The binder covers a surface of a nucleic acid-binding protein made up of a lysine-rich helix, the loop that follows it, and a largely hydrophobic patch on the neighbouring helices. All structures here are computer models, and every effect on binding is a prediction drawn from them, not a measurement.

Target: MRKVIVNSTPLIVLCGIGKLNILKEMYEKIIITSAVFREVTAKDDSACVQIKSAGAWVHVEQIKDHGEKKMYKAKLHDGEVEVMILAQERSADLVILDDNAAKKTAKYLGLTVTGTLGVLVKAKRQGIIEEVRPLLSEMRQNGFYVSKTVESMVLEQAGE

Starting binder: GKFSKSKIKTEKDLIEFLQAIDFDPNEQAEYLKEAKKKGLKKVFKIVLEENKNYPLLKEKVENV

Predicted structure:
């Protein structure tokens, strides 16, 4: 129903805390680019296993216009550029990105955008997860930076 | 209620605005840090300028 396109970092983070299923529960189906699939499955790790075993609800799609990659800023990773291109080709309803420069680019292009922490807050508000606090702790244990300021903002927004 | 520059008086007002347009907590923290340097009202204007094509701005901001 909704066309939700997801970048590598949100997938890696959610896989790392065992919560990839949040995306299925919120959106029913997600779309990832071939580049994102390659990035997430590049190592034979837990994220690779989870993405490959997700089945039909994680749909891998290719961009049609590879030439458009040259029009993007050099700061964006290949996966982020393909997400932008696919989002425009498919008129995506939502793009999930964590890099702030990538989010700014997506919004400049007129795309609706959120990040992993935004997903977690919404999942809590929808009753899909019970608590965000332990998930933030797991994210830190996995090496994902969450400042004290950002943690406080997330917890307040989640009603914790 | 729609947001306007005159309604952004505190850091909480800015955060509520950013939440209303679906900016996530990382983005909110970044703009809050910028507001401490440049002022709340200037950051509100920067958000409008940098995100002209973002769909929720038209919905949530007066005269946009």
């Amino acid at each position: 129903m909704r066309k939700v396109i997801v970048n590598s970092t949100p997938l890696i983070v959610l896989c790392g805390i065992g919560k990839l299923n949040i995306l299925k529960e919120m959106y029913e189906k997600i779309i990832i680019t071939s580049a994102v699939f390659r990035e997430v499955t590049a190592k034979d790790d837990s994220a690779c296993v989870q993405i490959k075993s997700a089945g039909a609800w994680v749909h891998v799609e290719q961009i049609k216009d590879h030439g458009e990659k040259k029009m993007y800023k050099a700061k964006l990773h290949d996966g982020e550029v393909e997400v932008m291109i696919l989002a425009q080709e498919r008129s995506a309803d939502l793009v999930i990105l964590d890099d702030n420069a990538a989010k700014k680019t997506a919004k400049y292009l007129g795309l609706t955008v959120t990040g992993t922490l935004g997903v977690l807050v919404k999942a809590k508000r929808q009753g899909i997860i019970e608590e965000v606090r332990p998930l933030l702790s797991e994210m830190r244990q996995n090496g994902f930076y969450v400042s004290k300021t950002v943690e406080s903002m997330v917890l307040e927004q989640a009603g914790e | 209620g729609k947001f306007s520059k005159s309604k952004i008086k505190t850091e909480k007002d800015l955060i509520e605005f950013l939440q209303a347009i679906d900016f996530d907590p990382n983005e909110q923290a970044e703009y809050l840090k910028e507001a401490k340097k440049k002022g709340l009202k200037k950051v509100f204007k920067i958000v409008l300028e940098e995100n002209k094509n973002y769909p929720l701005l038209k919905e949530k901001v007066e005269n946009v």

Each step mutates the reference, the best design so far. Residues numbered up to 64 are the binder's unless stated otherwise; higher numbers are the target's.

Problem 1. Binder F23 rests against target K107, D24 pairs with K103 and hydrogen-bonds to the G115 backbone, and E30 engages N100 and K104. What do F23E, D24E and E30D do?

Solution. They are predicted to be harmful. E23 takes over the K107 salt bridge from E27, E24 loses the backbone bond, and D30 hardly reaches N100. Side-chain length probably matters here as well as charge.

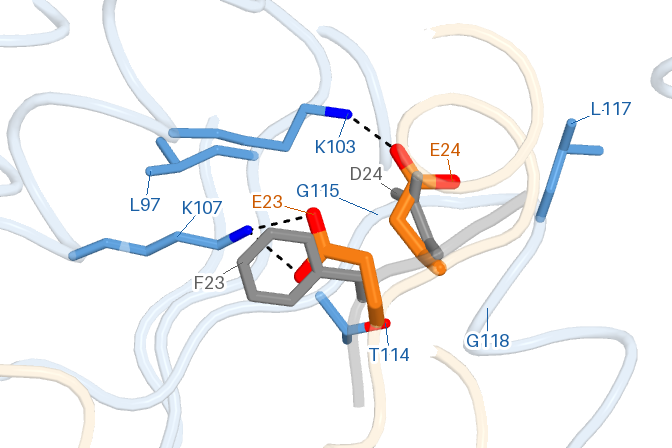
D24E and F23E near target K103, K107 and G115, with old side chains gray, new ones orange and target residues blue. In every panel, a dashed line is a polar contact in that particular model; the text follows the consensus of the predictions, so the two can differ.

Problem 2. I15, in the binder's first helix, lies against M153, while Y31, in the second, grazes K104. How do I15T and Y31L fare?

Solution. The pair is predicted to be harmless but no improvement, so the reference stays. T15 only brushes M153, and L31 has no lasting target contact. L32 now meets M153, which may compensate.

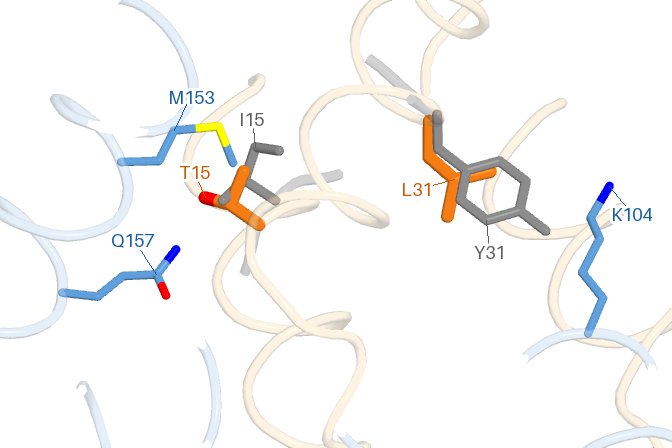
I15T and Y31L with target K104, M153 and Q157.

Problem 3. In a binder loop, N51 skims K107, and Y54 lies across K107, L111 and T112. What follows from N51K and Y54R?

Solution. These mutations are predicted to be very harmful. The binder cannot be placed reliably, so its new contacts are unknown. Plausibly, losing an aromatic ring and adding two positive charges suits the lysine-rich helix poorly.

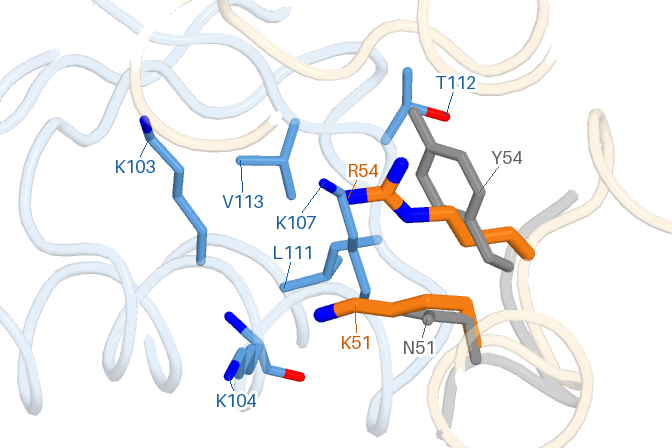
Y54R and N51K, overlaid on the reference pose, near target K107, L111 and T112.

Problem 4. E27, in the second helix, leans on K103 and forms a salt bridge with K107, which N51 just reaches. What about E27D with N51D?

Solution. A very harmful effect is predicted. No dependable pose emerges to explain it. Aspartate keeps the charge of glutamate but is one carbon shorter, perhaps too short to serve both lysines.

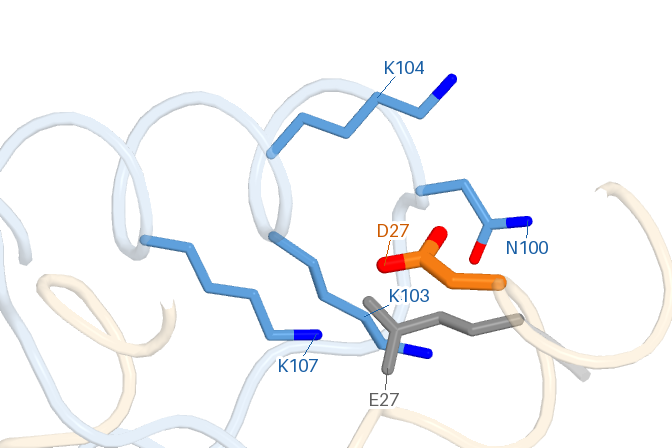
E27D, overlaid on the reference pose, near target K103 and K107.

Problem 5. F23 touches K107, P25 opens the second helix against L117 and V154, and E27 spans K103 and K107. How do F23L, P25R and E27M compare?

Solution. They are predicted to be very harmful, and the binder's placement is uncertain. Putting arginine at a hydrophobic patch and removing an acid beside lysines are both plausible causes.

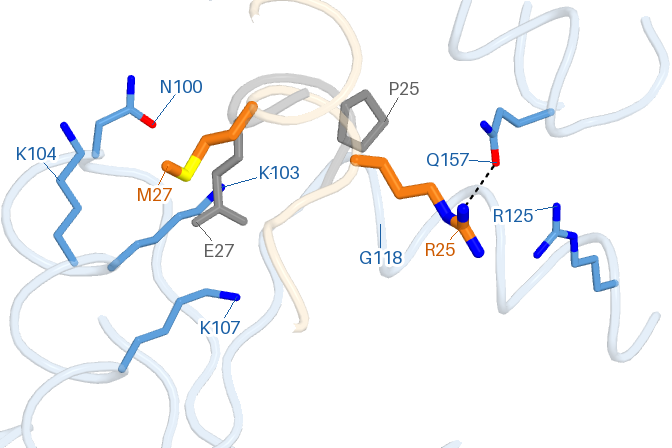
P25R and E27M with target K103, K107, R125 and Q157.

Problem 6. P25 sits on L117 and V154, while N26 lightly touches N100, K103, L117 and V150. What do P25I and N26Q bring?

Solution. The combination is predicted to be harmful. I25 meets M153, V154 and Q157, and Q26 bonds to K103 and touches L117. However, the D22–K122 and E30–K104 salt bridges disappear, suggesting that the larger side chains shift the binder.

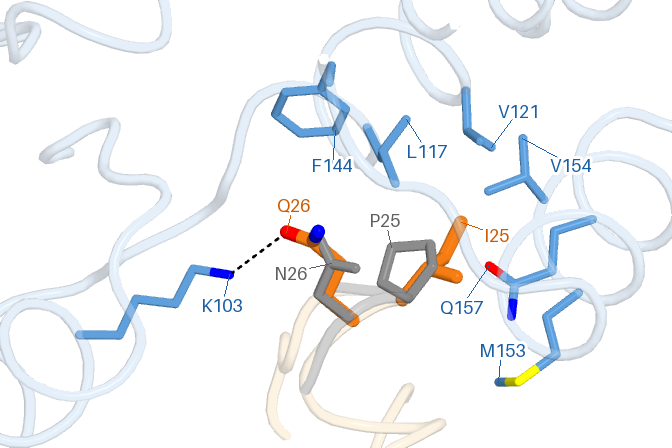
P25I and N26Q with target K103, L117, M153 and V154.

Problem 7. Q19, in the first helix, rests on Q157, loop residue D22 pairs with K122, and N26 makes only glancing contacts. What happens with Q19M, D22E and N26S?

Solution. This step is predicted to be helpful, and all three mutations enter the reference. M19 touches both R125 and Q157. The longer E22 keeps its salt bridge, reaches T112 and makes a backbone hydrogen bond to T114. S26 bonds to K103, and Y54 to the V113 backbone. A closer fit seems likely, though no single mutation can be credited.

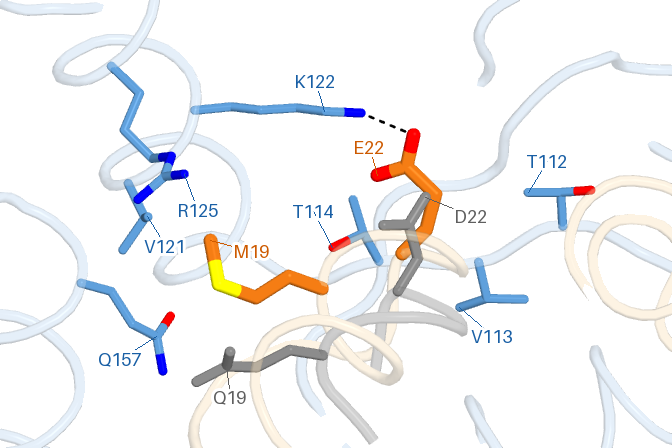
D22E and Q19M with target T112, T114, K122, R125 and Q157.

Problem 8. Loop residue F23 contacts K107, and A29, in the second helix, now touches M153. What is the effect of F23L and A29V?

Solution. Together they are predicted to be harmful. V29 spreads over T149, V150 and M153, but L23 scarcely meets K107, and E22 leaves T112 and T114. Leucine may cover the lysine's hydrocarbon stem less well than a flat ring does.

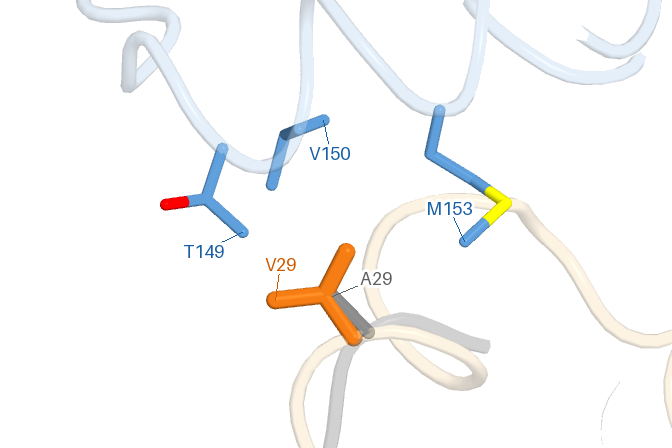
A29V with target T149, V150 and M153.

Problem 9. I15 now lies on Q157, N51 grazes K107, and P55, in the fourth helix, covers G110 and L111. How do I15A, N51T and P55V fare?

Solution. The prediction is that they are very harmful. T51 settles against K107, but neither A15 nor V55 keeps a stable target contact. Losing packing at two separate sites probably outweighs the gain.

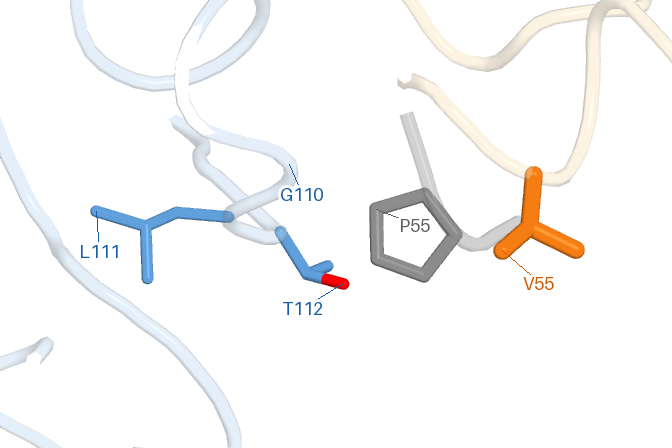
P55V with target G110, L111 and T112.

Problem 10. N53 hydrogen-bonds to the Y108 backbone, Y54 contacts K107, L111, T112 and the V113 backbone, and L56 touches T112. What do N53S, Y54F and L56M do?

Solution. They are predicted to be very harmful. S53 preserves its bond, but F54 retains only K107, and M56 loses touch with the target. Phenylalanine lacks tyrosine's hydroxyl, which may contribute to the lost hold on the target loop.

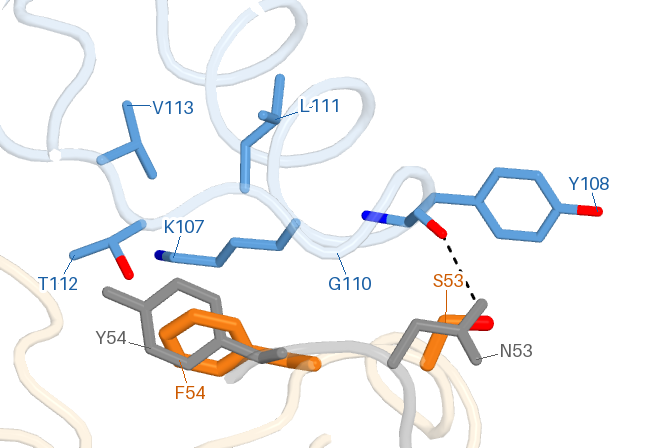
Y54F and N53S with target K107, Y108, T112 and V113.

Problem 11. P25 meets L117 and V154, S26 bonds to K103, and Q28 touches M153 and bonds to Q157. What comes of P25Y, S26N and Q28M?

Solution. This set is predicted to be very harmful. Y25 covers much of the hydrophobic patch, yet the hydrogen bonds at 26 and 28 vanish. Extra bulk apparently does not replace well-placed polar groups.

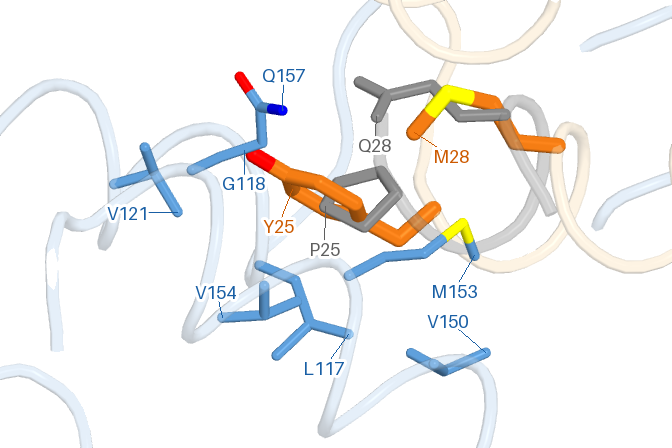
P25Y and Q28M with target L117, M153, V154 and Q157.

Problem 12. F23 and E27 both engage K107, and E27 also leans on K103. What about F23V with E27K?

Solution. The predicted effect is very harmful. Neither new residue holds a target contact. Valine is probably too short, and the reversed charge at 27 is likely repelled by the target's lysines.

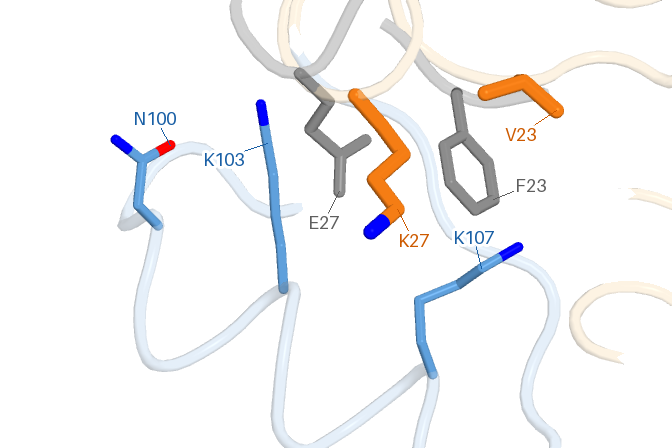
E27K and F23V with target N100, K103 and K107.

Problem 13. A20, in the first helix, has no regular target contact, and A29 touches M153. How do A20T and A29V fare?

Solution. They are predicted to be helpful, and both join the reference. T20 remains out of contact, while V29 lies against T149, V150 and M153. D24 regains its G115 bond, although M19 leaves R125 and E22 leaves T112 and T114. Valine plausibly fills the patch better, which points toward F23L as the trouble in step 8, but an indirect role for T20 cannot be excluded.

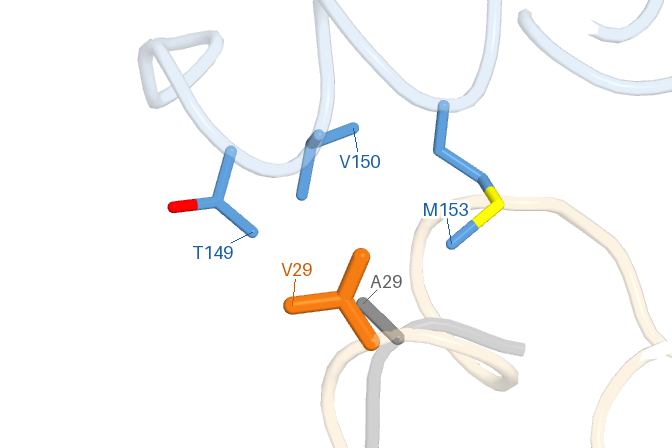
A29V beside target T149, V150 and M153.

Problem 14. P25 now covers L117, M153 and V154, V29 covers T149, V150 and M153, and N53 bonds to the Y108 backbone. What do P25S, V29M and N53D do?

Solution. A very harmful result is predicted. S25 bonds to Q157 but gives up the hydrophobic packing, M29 finds no new partners, and D53 loses the backbone bond. The losses at 25 and 53 are the likelier causes.

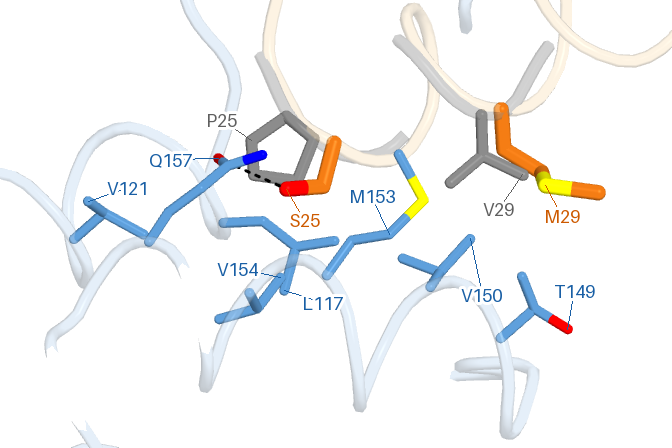
P25S and V29M with target L117, V150, M153 and Q157.

Problem 15. M19 lies against Q157, and P55 against G110. What follows from M19L and P55R?

Solution. The pair is predicted to be very harmful. R55 hydrogen-bonds to T112 and the D93 backbone, but L19 hardly reaches Q157, and the S26–N100 and E30–K104 links of the reference break. Proline's compact, rigid ring may help seat the binder in a way flexible arginine cannot.

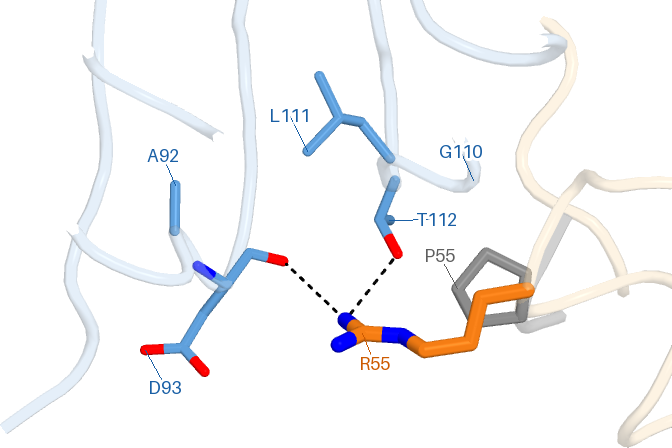
P55R with target D93, G110 and T112.

Problem 16. E22 pairs with K122, and Y54 rests on K107, L111 and T112. How do E22F and Y54D compare?

Solution. They are predicted to be very harmful. F22 abandons K122 for K107, which F23 leaves, and D54 forms a salt bridge with that same lysine. The new charge pair seems a poor exchange for the old one plus tyrosine's broad packing.

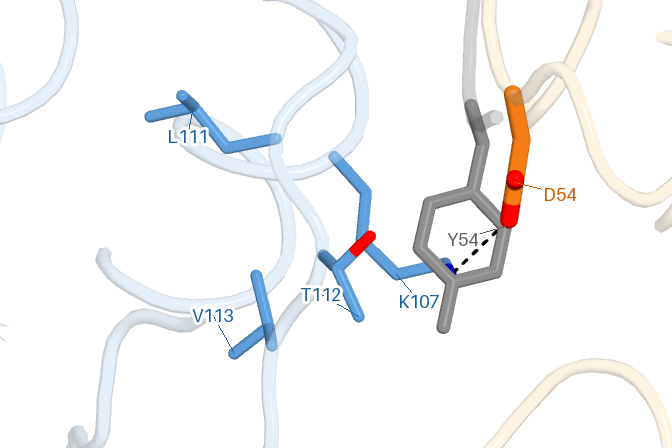
Y54D with target K107, L111 and T112.

Problem 17. D24 links to K103 and the G115 backbone, and N53 to the Y108 backbone. What happens with D24N and N53E?

Solution. This step is predicted to be very harmful. Both new residues make only faint contacts. Neutral asparagine cannot form the salt bridge, and glutamate's side chain cannot donate a hydrogen bond, so either could be responsible.

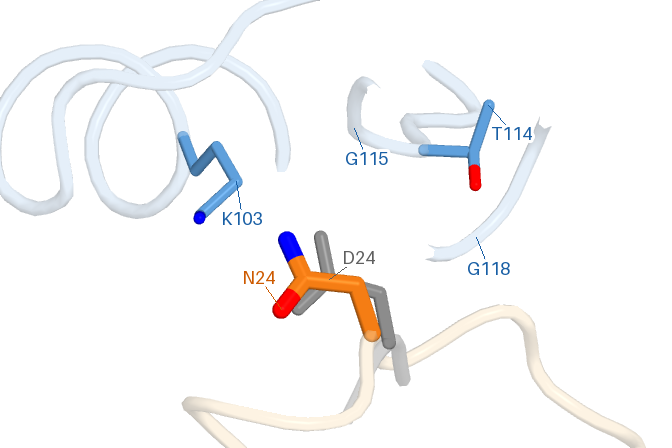
D24N with target K103, G115 and G118.

Problem 18. P25 sits on L117, M153 and V154, L32 grazes M153, and Y54 spans K107, L111 and T112. What do P25Q, L32W and Y54F bring?

Solution. The three are predicted to be very harmful. Q25 bonds to Q157 and the G118 backbone but leaves L117, W32 reaches T149, and F54 loses T112. The new contacts probably fail to make up for the fit of proline and tyrosine.

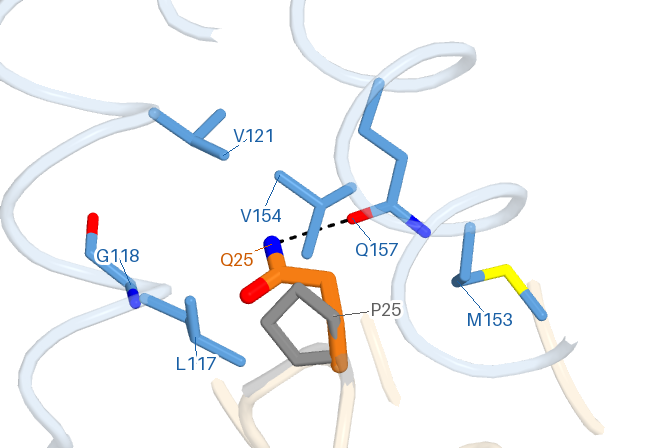
P25Q with target L117, G118, M153 and Q157.

The best design is the reference from step 13, carrying Q19M, A20T, D22E, N26S and A29V. It is predicted to be far better than the start, with a confidently modelled interface.

Final binder: GKFSKSKIKTEKDLIEFLMTIEFDPSEQVEYLKEAKKKGLKKVFKIVLEENKNYPLLKEKVENV

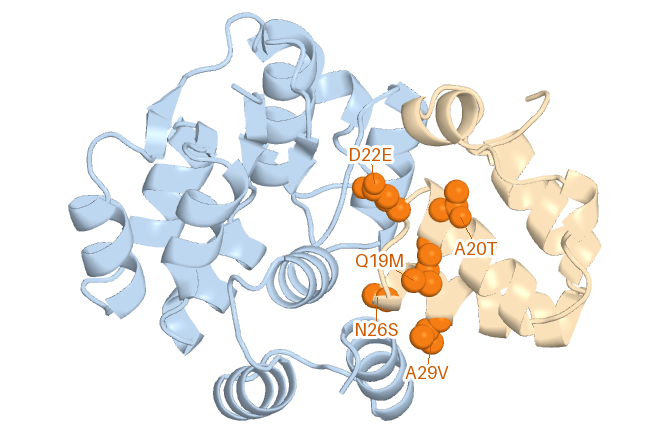
The whole final complex, with the target pale blue, the binder pale orange and side chains that differ from the start as orange spheres.

The predictions favor acids of suitable length facing the target's lysines: E22 at K122, D24 at K103, E27 at K107 and E30 at K104. They also favor aromatic F23 and Y54 beside K107, and compact, nonpolar P25 and V29 on the hydrophobic patch, with M19 and a small, polar S26 nearby. Along the target loop, they prefer a hydrogen-bond donor at 53, tyrosine at 54 and proline at 55.

Because the mutations came in groups, these individual preferences are inferences. On that evidence, the predictions favor keeping positive charges away from the lysine-rich helix, leaving both prolines in place, and not trading established packing for an extra polar contact.